# Designing a minibinder against a Rho termination factor N-terminal domain-containing protein

One phenylalanine gives this target site its character: a large, greasy aromatic ring in a loop, with acidic residues close by. The target is the Rho termination factor N-terminal domain-containing protein from Marinilactibacillus psychrotolerans, and the binder is a 91-residue chain of helices. Every structure and every verdict on binding here comes from computation; nothing has been measured in a laboratory.

Target sequence: MEDKQYVAVEYFRDMEDENTEYDFGTIYPREGVDVPEERIQSLLTGKNRRNKKMIMEIKRLDPKLSKEEELEALKVDELKELAEQKEVEYDSKTTKPQLIKALLEAKE

Starting binder sequence: HSKLSKSEIRRLLRKYRRNARILRRMLNMEERLGKPAPQRKLQNTLRNIAVTLKQLRKVRGTRPLIRAAAKQAAKEAAADLEAAEAAEKNQ

The two are predicted to dock like this:
């Protein structure tokens, strides 16, 4: 089964979770919180007091995967692109494991 | 608890706004033009947002600034969408 993840598309406070503030672009729900499916459907569909969709489903790797496992799921070309974004050096002889190790050591 | 200078706060807000614009643009493109967000770019953008928001939220007084940045990003992304729609029609 595909893991589901959501992102806040509006600013809101979640009164059912200690008035946690969600700004645009925040992963919903916050780490360590279980949210009832009814609440998720309310936020997805906009059937709430605001009549507005508050979160959106996104597809991504399982959030419980380690950073190393996330990097292993990428193709070599994708790893090289990420290395360039993070200013990590590599050359034509750099292997996938070497790229991953360098990316794990890079400053976030 | 955090000792962030005013210049560091401004830099984090600019980084958040830039990444929020990128995210909103990808969401707009998918919704309006049917162009799915590239997954690597989506993941990196969400990571950048999470890091910047975590740092900003440690500082008292930044929450209204975060919301203003998101509003500005949405405005900029709307302009980006209009440009993309014009380009599609000129093909």
């Amino acid at each position: 089964m595909e893991d589901k993840q959501y992102v806040a598309v509006e600013y809101f406070r979640d009164m059912e979770d200690e008035n946690t503030e969600y700004d645009f672009g925040t992963i919903y729900p916050r780490e360590g919180v279980d949210v009832p499916e009814e609440r998720i459907q309310s936020l997805l569909t906009g059937k709430n007091r605001r009549n507005k969709k508050m979160i959106m489903e996104i597809k991504r790797l399982d959030p419980k995967l380690s950073k190393e496992e996330e990097l292993e799921a990428l193709k070599v070309d994708e790893l090289k692109e990420l290395a360039e974004q993070k200013e990590v050096e590599y050359d034509s002889k750099t292997t996938k494991p070497q790229l991953i190790k360098a990316l794990l050591e890079a400053k976030e | 608890h955090s000792k962030l200078s005013k210049s560091e706060i401004r830099r984090l807000l600019r980084k958040y706004r830039r990444n929020a614009r990128i995210l909103r643009r990808m969401l707009n493109m998918e919704e309006r033009l049917g162009k799915p967000a590239p997954q690597r770019k989506l993941q990196n953008t969400l990571r950048n947002i999470a890091v910047t928001l975590k740092q900003l939220r440690k500082v008292r007084g930044t929450r209204p600034l975060i919301r203003a940045a998101a509003k500005q990003a949405a405005k900029e992304a709307a302009a980006d969408l209009e440009a993309a729609e014009a380009a599609e029609k000129n093909q």

That phenylalanine is the target's F24. In the starting model, the binder's helix 1 lays A20, L23, R24 and L27 against it. Helix 2 places L42 on the target's I58 and I49 on its G25, while R47 pairs with E70 and R57 with D23. Helix 3 adds R63, paired with the target's E21, plus I66 near D23 and R67 against Y11. Each step below mutates the best design so far.

## L27H + Q43K + L53F + R67H

Q: Is L27H + Q43K + L53F + R67H harmful or helpful to the complex with the target?

A: Neither; it is predicted to be roughly neutral, so the starting design stays. On helix 1, L27 covers the target's F24 and M56, while H27 touches V9 and M56. On helix 2, F53 keeps D23 and adds T26; K43, like Q43, hardly meets L61. On helix 3, H67 keeps Y11 and gains an H-bond to D23. The pose shifts, costing R47 and R57 their salt bridges but giving R24 one with E10 and R25 one with E81. Perhaps these charge pairings offset one another.

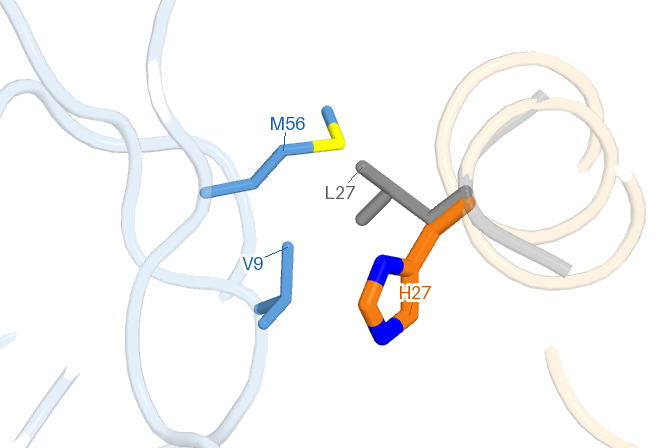
Close-up of L27H with the target's V9 and M56; the old side chain is gray, the new one orange and the target's residues blue. Each close-up shows one of several predicted models, with close polar atoms joined by dashes; the text follows the consensus of the predictions, so the two can differ.

## L23Y + Q39V + R63L + R67A

Q: Is the L23Y + Q39V + R63L + R67A variant worth pursuing for binding?

A: No, it is predicted to bind far worse, and the starting design stays. The model gives no reliable placement, so only the old contacts can be read. L23 sits on F24 from helix 1, Q39 lies near K59 and R60 from the start of helix 2, and helix 3 supplies R63 to E21 and R67 to Y11. Losing both helix 3 arginines probably hurts beside an acidic target patch, though the four mutations can't be separated.

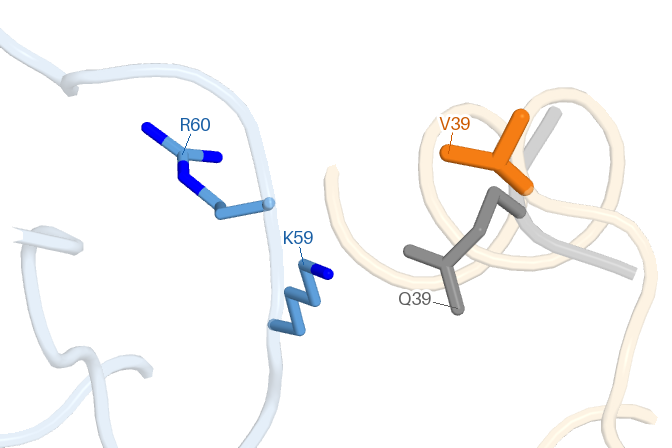
Close-up of Q39V, laid onto the earlier design's pose, with the target's K59 and R60.

## K41Y + R47K

Q: What does K41Y + R47K do to affinity for the target?

A: It raises it, by prediction, and this becomes the best design so far. K41, on helix 2, has no lasting contact with the target; Y41 rests on E78, L82 and Q85 and H-bonds to E81. R47, further along the helix, gives up its salt bridge with E70 as K47. The pose also moves, bringing N19 to Q85, I22 to E81 and P38 to E70. A tyrosine plausibly suits this mixed surface, offering a ring to L82 and a hydroxyl to polar neighbors, but K41Y was not tested alone.

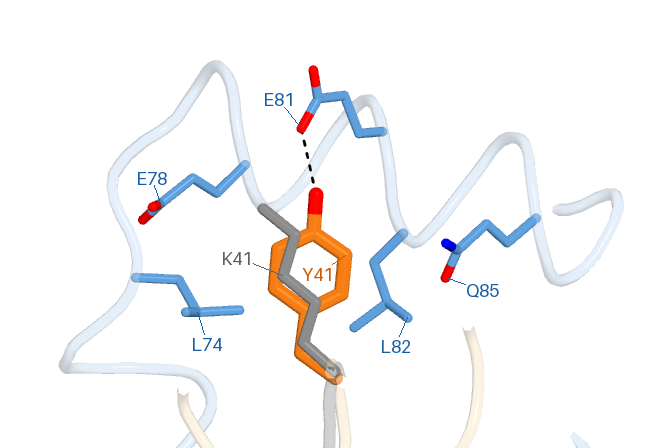
Close-up of K41Y with the target's L74, E78, E81, L82 and Q85.

## L27R + Q39N

Q: Does L27R + Q39N reduce the binder's affinity for the target?

A: Yes, predicted affinity seems to decrease, so the K41Y + R47K design stays. R27 does find partners: a salt bridge with E10, an H-bond to the backbone of V9, and contact with V9 and M56. But it leaves F24, which L27 had covered. At position 39, the binder's backbone H-bond to E70 disappears, and N39's side chain bonds to the backbone of R60 instead. R24 and R40 also lose backbone partners, V9 and L65. One likely cost is exchanging greasy contact with F24 for charge.

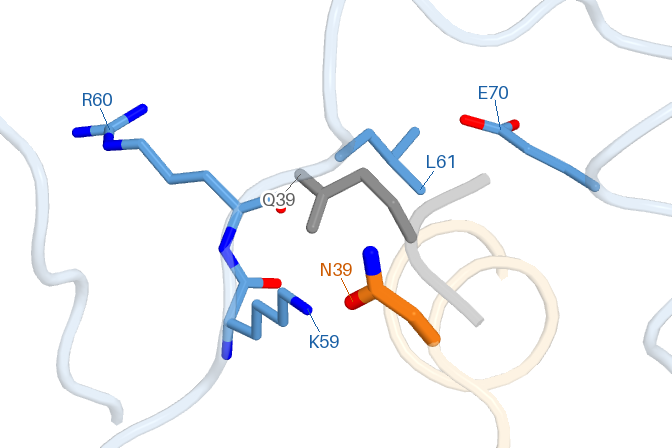
Close-up of Q39N with the target's K59, R60, L61 and E70.

## L46E + I66E

Q: For binding to the target, is the L46E + I66E variant an upgrade or a downgrade?

A: A downgrade, and a large one by prediction; the best design so far is unchanged. On helix 2, E46 still touches I27, as L46 did, but now presents charge to a greasy partner. On helix 3, I66 rests against D23, whereas E66 brings a second negative charge close to it. L27 also loses F24, and L53 loses D23. Repulsion between E66 and D23 is a reasonable suspect, though the pair can't be split.

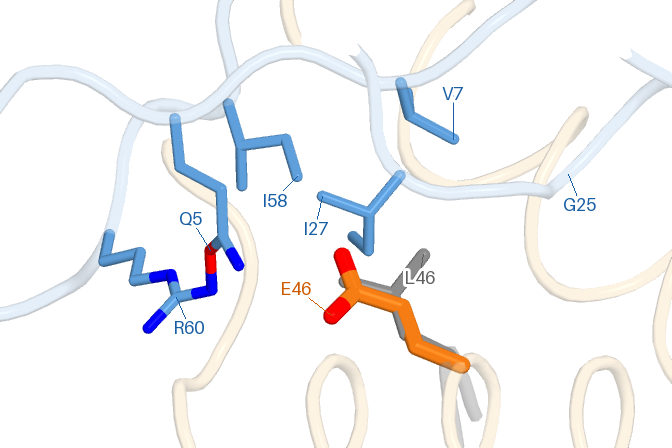
Close-up of L46E with the target's Q5, V7, G25, I27, I58 and R60.

## E30Q + P36I + N48Q + A70H

Q: Is E30Q + P36I + N48Q + A70H harmful or helpful to the complex with the target?

A: Helpful, and by a large predicted margin; all four mutations are carried forward. At the end of helix 1, E30 hardly meets K59, while Q30 rests on it and H-bonds to the backbone of E57 and K59. In the loop, P36 has no lasting contact, but I36 covers K59, R60 and L61. On helix 2, Q48 reaches Q85 more fully than N48 did. On helix 3, H70 lies on F24, which A70 scarcely reached. The shared theme may be longer side chains filling space at the edges; no single one can claim the gain.

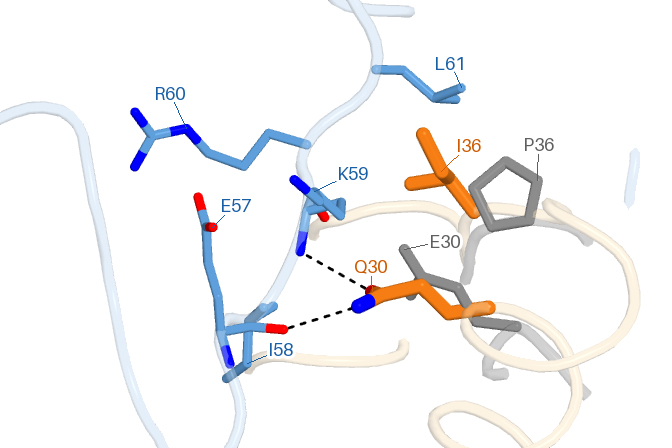
Close-up of E30Q and P36I with the target's E57, I58, K59, R60 and L61.

## R18W + R25K + I49N + L53R

Q: Is the R18W + R25K + I49N + L53R variant worth pursuing for binding?

A: No, it is predicted to bind far worse, and the best design so far stays. Helix 1 looks healthy: W18 covers E81 and E84, and K25 keeps the salt bridge with E81. On helix 2, R53 even adds H-bonds to T26 and the backbone of F24. Yet N49 mostly loses I49's contact with G25, and I66 drops away from D23. Putting polar groups in place of two greasy ones on helix 2 may outweigh the new bonds.

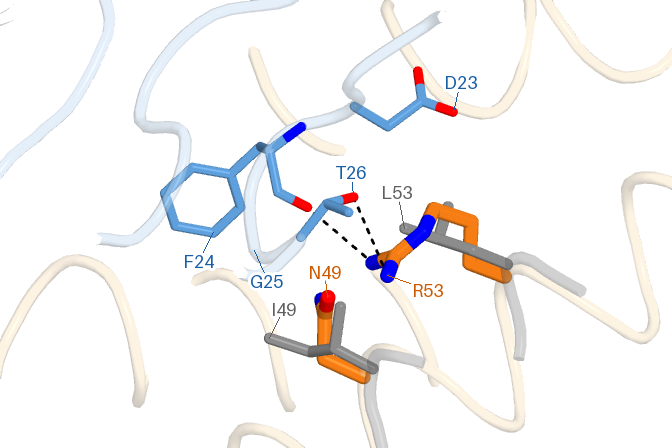
Close-up of L53R and I49N with the target's D23, F24, G25 and T26.

## R24E + E31L + I49Q + R57Y

Q: What does R24E + E31L + I49Q + R57Y do to affinity for the target?

A: It lowers it greatly, by prediction, so nothing is carried forward. On helix 1, E24 still touches F24 but loses R24's H-bond to the backbone of V9, and L31 cannot keep E31's salt bridge with K53. On helix 2, Q49 hardly meets G25, and Y57 holds an H-bond to D23 where R57 had a salt bridge, plus a bond to the backbone of E21. R67 gains a salt bridge with E21. The lost charge pairs probably matter, although the mutations arrive together.

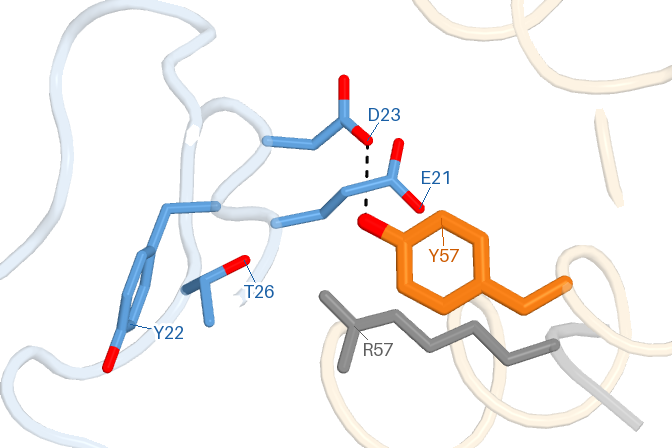
Close-up of R57Y with the target's E21, Y22, D23 and T26.

## L27I + Q43R + L53S + I66A

Q: Does L27I + Q43R + L53S + I66A reduce the binder's affinity for the target?

A: Yes, predicted affinity seems to drop sharply, and the best design so far stays. The modelled placement is too uncertain to read new contacts. The old ones are clear: L27 covers V7, F24 and M56; Q43 H-bonds to Q5; L53 and I66 both lie against D23. S53 and A66 are smaller than what they replace, so lost greasy surface is a fair guess.

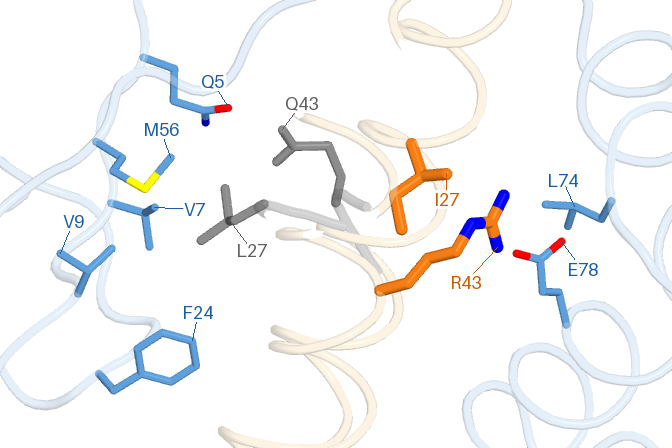
Close-up of L27I and Q43R, laid onto the earlier design's pose, with the target's Q5, V7, V9, F24, M56, L74 and E78.

## L27N + R40K + Y41H + L46D

Q: For binding to the target, is the L27N + R40K + Y41H + L46D variant an upgrade or a downgrade?

A: A downgrade, predicted to be a large one; the best design so far holds. N27 turns to V9 and K53, giving up V7, F24 and M56. On helix 2, K40 keeps a salt bridge with E70 but loses the one R40 made with E108. H41 keeps E78 and E81 but loses L74 and L82, and D46 leaves I27 for V7 and G25. The pose shifts too. Polar replacements for L27 and L46 probably suit these greasy neighbors poorly.

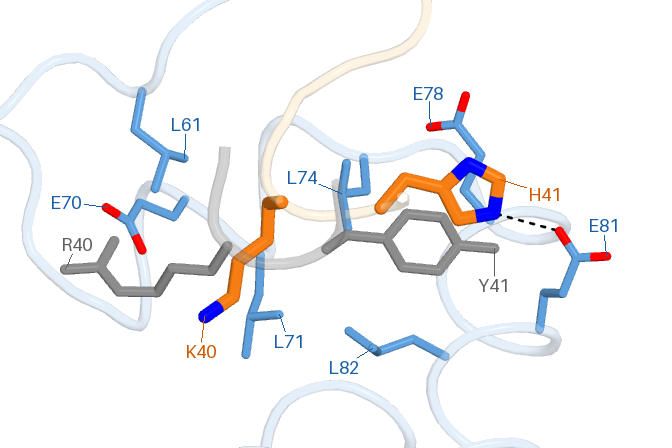
Close-up of R40K and Y41H with the target's L61, E70, L71, L74, E78, E81 and L82.

## L23R + E31A + I49E + H70Q

Q: Is L23R + E31A + I49E + H70Q harmful or helpful to the complex with the target?

A: Harmful, by a large predicted margin, so the best design so far remains. No trustworthy pose emerges. Before the change, L23 covers F24 and G25, E31 pairs with K53 and touches M56, I49 rests on G25, and H70 lies on F24. Placing charge at both 23 and 49, where greasy side chains had been, is a plausible cause.

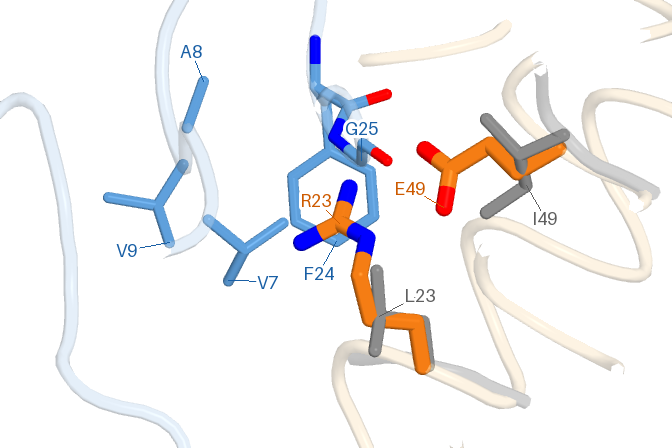
Close-up of L23R and I49E, laid onto the earlier design's pose, with the target's V7, A8, V9, F24 and G25.

## L23R + Q48E

Q: Is the L23R + Q48E variant worth pursuing for binding?

A: No, it is predicted to bind far worse, and the best design so far stays. R23 is left with only a marginal touch on F24, and E48 loses Q85. Nearby on helix 1, Y16 and R24 lose their H-bonds to the backbones of F24 and V9, and A20 comes off F24. A charged side chain probably sits badly against that ring, though Q48E shares the step.

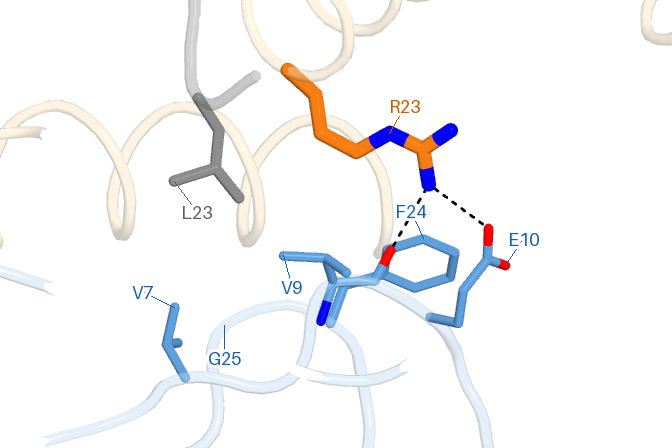
Close-up of L23R with the target's V7, V9, E10, F24 and G25.

## Q39N + H70Y

Q: What does Q39N + H70Y do to affinity for the target?

A: It leaves it about unchanged, by prediction, so the best design so far is kept. N39 retains R60 and the backbone H-bond to E70, and its side chain adds one to the backbone of L61. Y70 still lies on F24, perhaps because one aromatic ring can stand in for another here. Elsewhere, R24, Q43 and N44 lose H-bonds, while L46 gains I58.

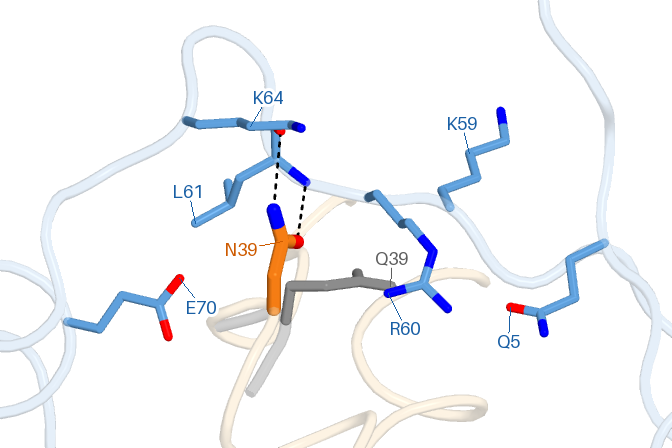
Close-up of Q39N with the target's Q5, K59, R60, L61, K64 and E70.

## L23A + P38K + Y41R + I49Y

Q: Does L23A + P38K + Y41R + I49Y reduce the binder's affinity for the target?

A: Yes, predicted affinity seems to fall a long way, and the best design so far stays. The new arrangement can't be modelled reliably. What is at stake is L23 on F24 and G25, loop residue P38 on E70 and L74, Y41 among L74, E78, E81 and L82, and I49 on G25. A23 is much smaller than leucine, so it probably covers less of F24; the other three may contribute as well.

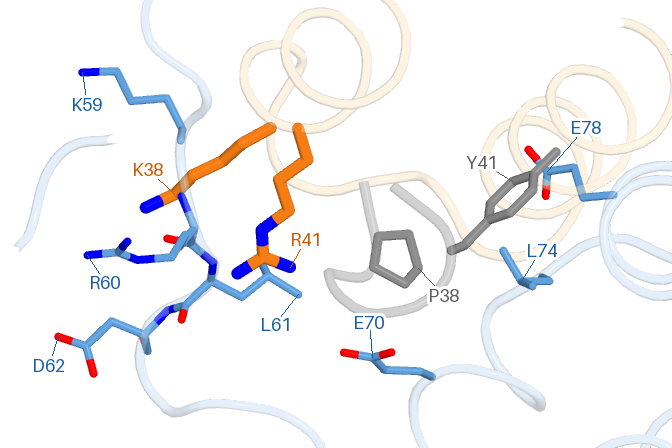
Close-up of Y41R and P38K, laid onto the earlier design's pose, with the target's K59, R60, L61, D62, E70, L74 and E78.

## A20Q + R25Q + R63H + H70L

Q: For binding to the target, is the A20Q + R25Q + R63H + H70L variant an upgrade or a downgrade?

A: A downgrade, by prediction, and the best design so far stands. Q20 keeps F24 and adds an H-bond to its backbone. Against that, Q25 loses the salt bridge with E81, H63 loses the one with E21, and L70 slips off F24. R57 picks up E21, but L27 leaves F24. Two lost salt bridges with acidic residues offer a likely explanation.

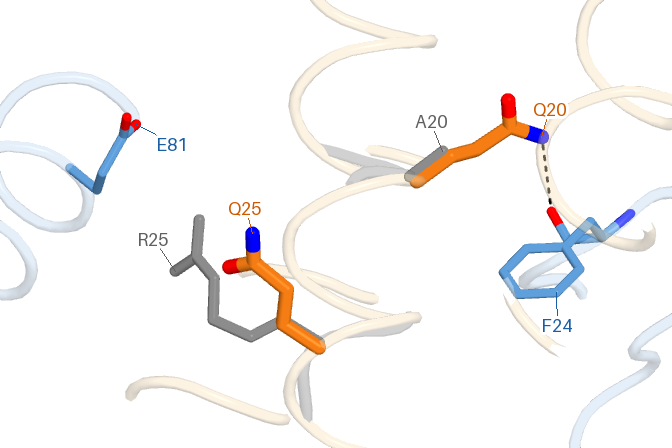
Close-up of A20Q and R25Q with the target's F24 and E81.

## R18S + L23F + L46I + R67K

Q: Is R18S + L23F + L46I + R67K harmful or helpful to the complex with the target?

A: Harmful, with a large predicted loss; the best design so far is retained. F23 actually touches more than L23 did, adding V7 and I58 to F24 and G25. Meanwhile I46 loses I27, K67 loses Y11, and L27 and Y16 lose their contacts with F24. Perhaps the bulkier F23 crowds its neighbors, but the contacts alone don't settle it.

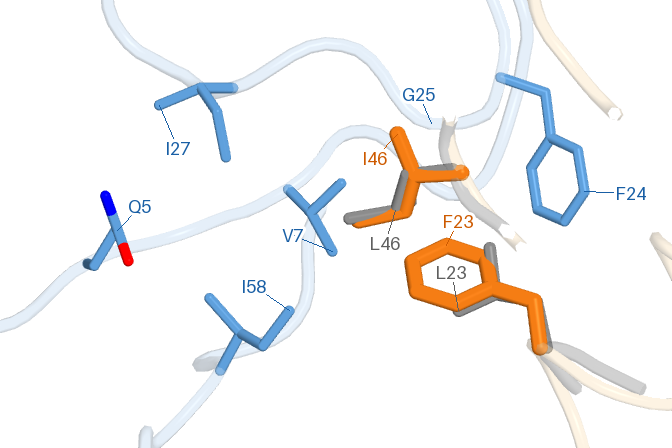
Close-up of L23F and L46I with the target's Q5, V7, F24, G25, I27 and I58.

## E31A + P38M

Q: Is the E31A + P38M variant worth pursuing for binding?

A: No, it is predicted to bind worse, so the best design so far stays. A31 has no lasting contact where E31 paired with K53 and touched M56. In the loop, M38 keeps L74 but trades E70 for A73. The missing salt bridge is the clearest loss, though P38M may play a part.

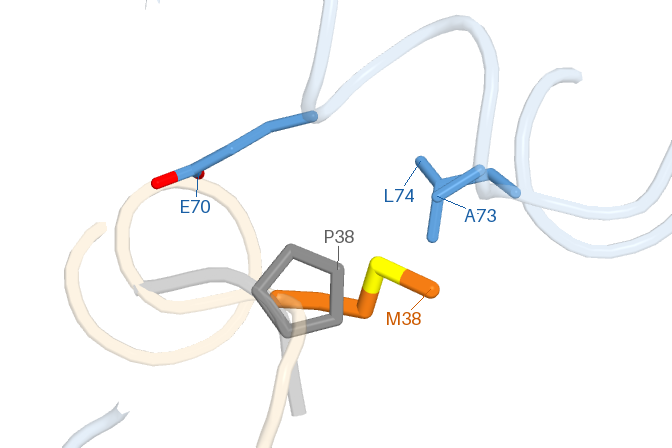
Close-up of P38M with the target's E70, A73 and L74.

## E31G + I36L + L42F + R63K

Q: What does E31G + I36L + L42F + R63K do to affinity for the target?

A: It lowers it, by prediction, and the best design so far is unchanged. L36 touches the same K59, R60 and L61 as I36, and F42 keeps I58 while adding R60. G31 loses K53 and M56 entirely. K63 keeps its salt bridge with E21 but sits close to the target's R13, a like charge. With the greasy contacts intact, the lost E31 pairing is a likely contributor.

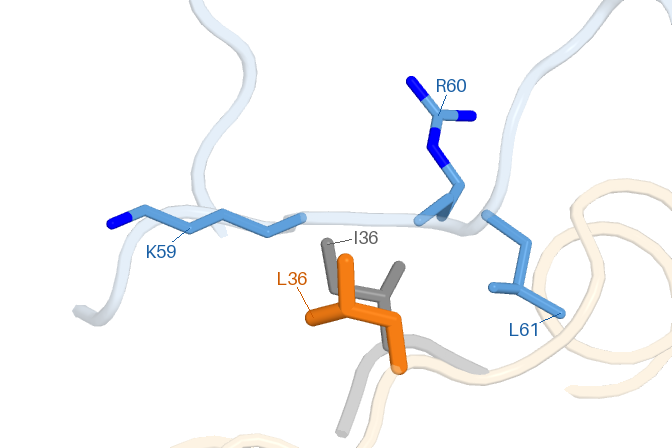
Close-up of I36L with the target's K59, R60 and L61.

## The final design

The overall best is the starting design plus K41Y, R47K, E30Q, P36I, N48Q and A70H. It is predicted to bind far better than the start.

Final binder sequence: HSKLSKSEIRRLLRKYRRNARILRRMLNMQERLGKIAPQRYLQNTLKQIAVTLKQLRKVRGTRPLIRAAHKQAAKEAAADLEAAEAAEKNQ

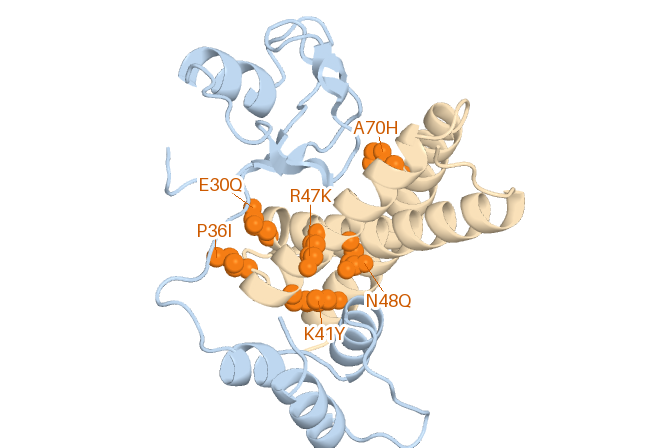
The whole final complex, target pale blue and binder pale orange, with side chains that differ from the start as orange spheres.

## What this target wants from a binder

The predictions favor a greasy center around the target's F24. Binder position 23 looks best as leucine: tyrosine, arginine, alanine and phenylalanine all accompany large losses, always alongside other mutations. Position 27 also favors leucine, although histidine came through one neutral step. I49, L46 and I66 likewise have no replacement that held up, and L53 tolerated only phenylalanine. At position 70, an aromatic side chain seems to suit F24, with histidine and tyrosine about equal.

Around that center, the predictions favor matched charge: E31 toward K53, R57 toward D23, and R63 toward E21, where even lysine came with a loss. R25 belongs toward E81, and lysine can keep that contact. Y41 serves the patch formed by L74, E78, E81 and L82, while Q30 and I36 cover the edge at K59 to L61. Position 39 is more forgiving, since asparagine appears in both a worse step and a neutral one.

What to avoid, then, is charge or polarity against F24 and its greasy neighbors, acids beside D23, and trading away a salt bridge for a neutral side chain. Since most mutations came in groups, these are leanings rather than rules.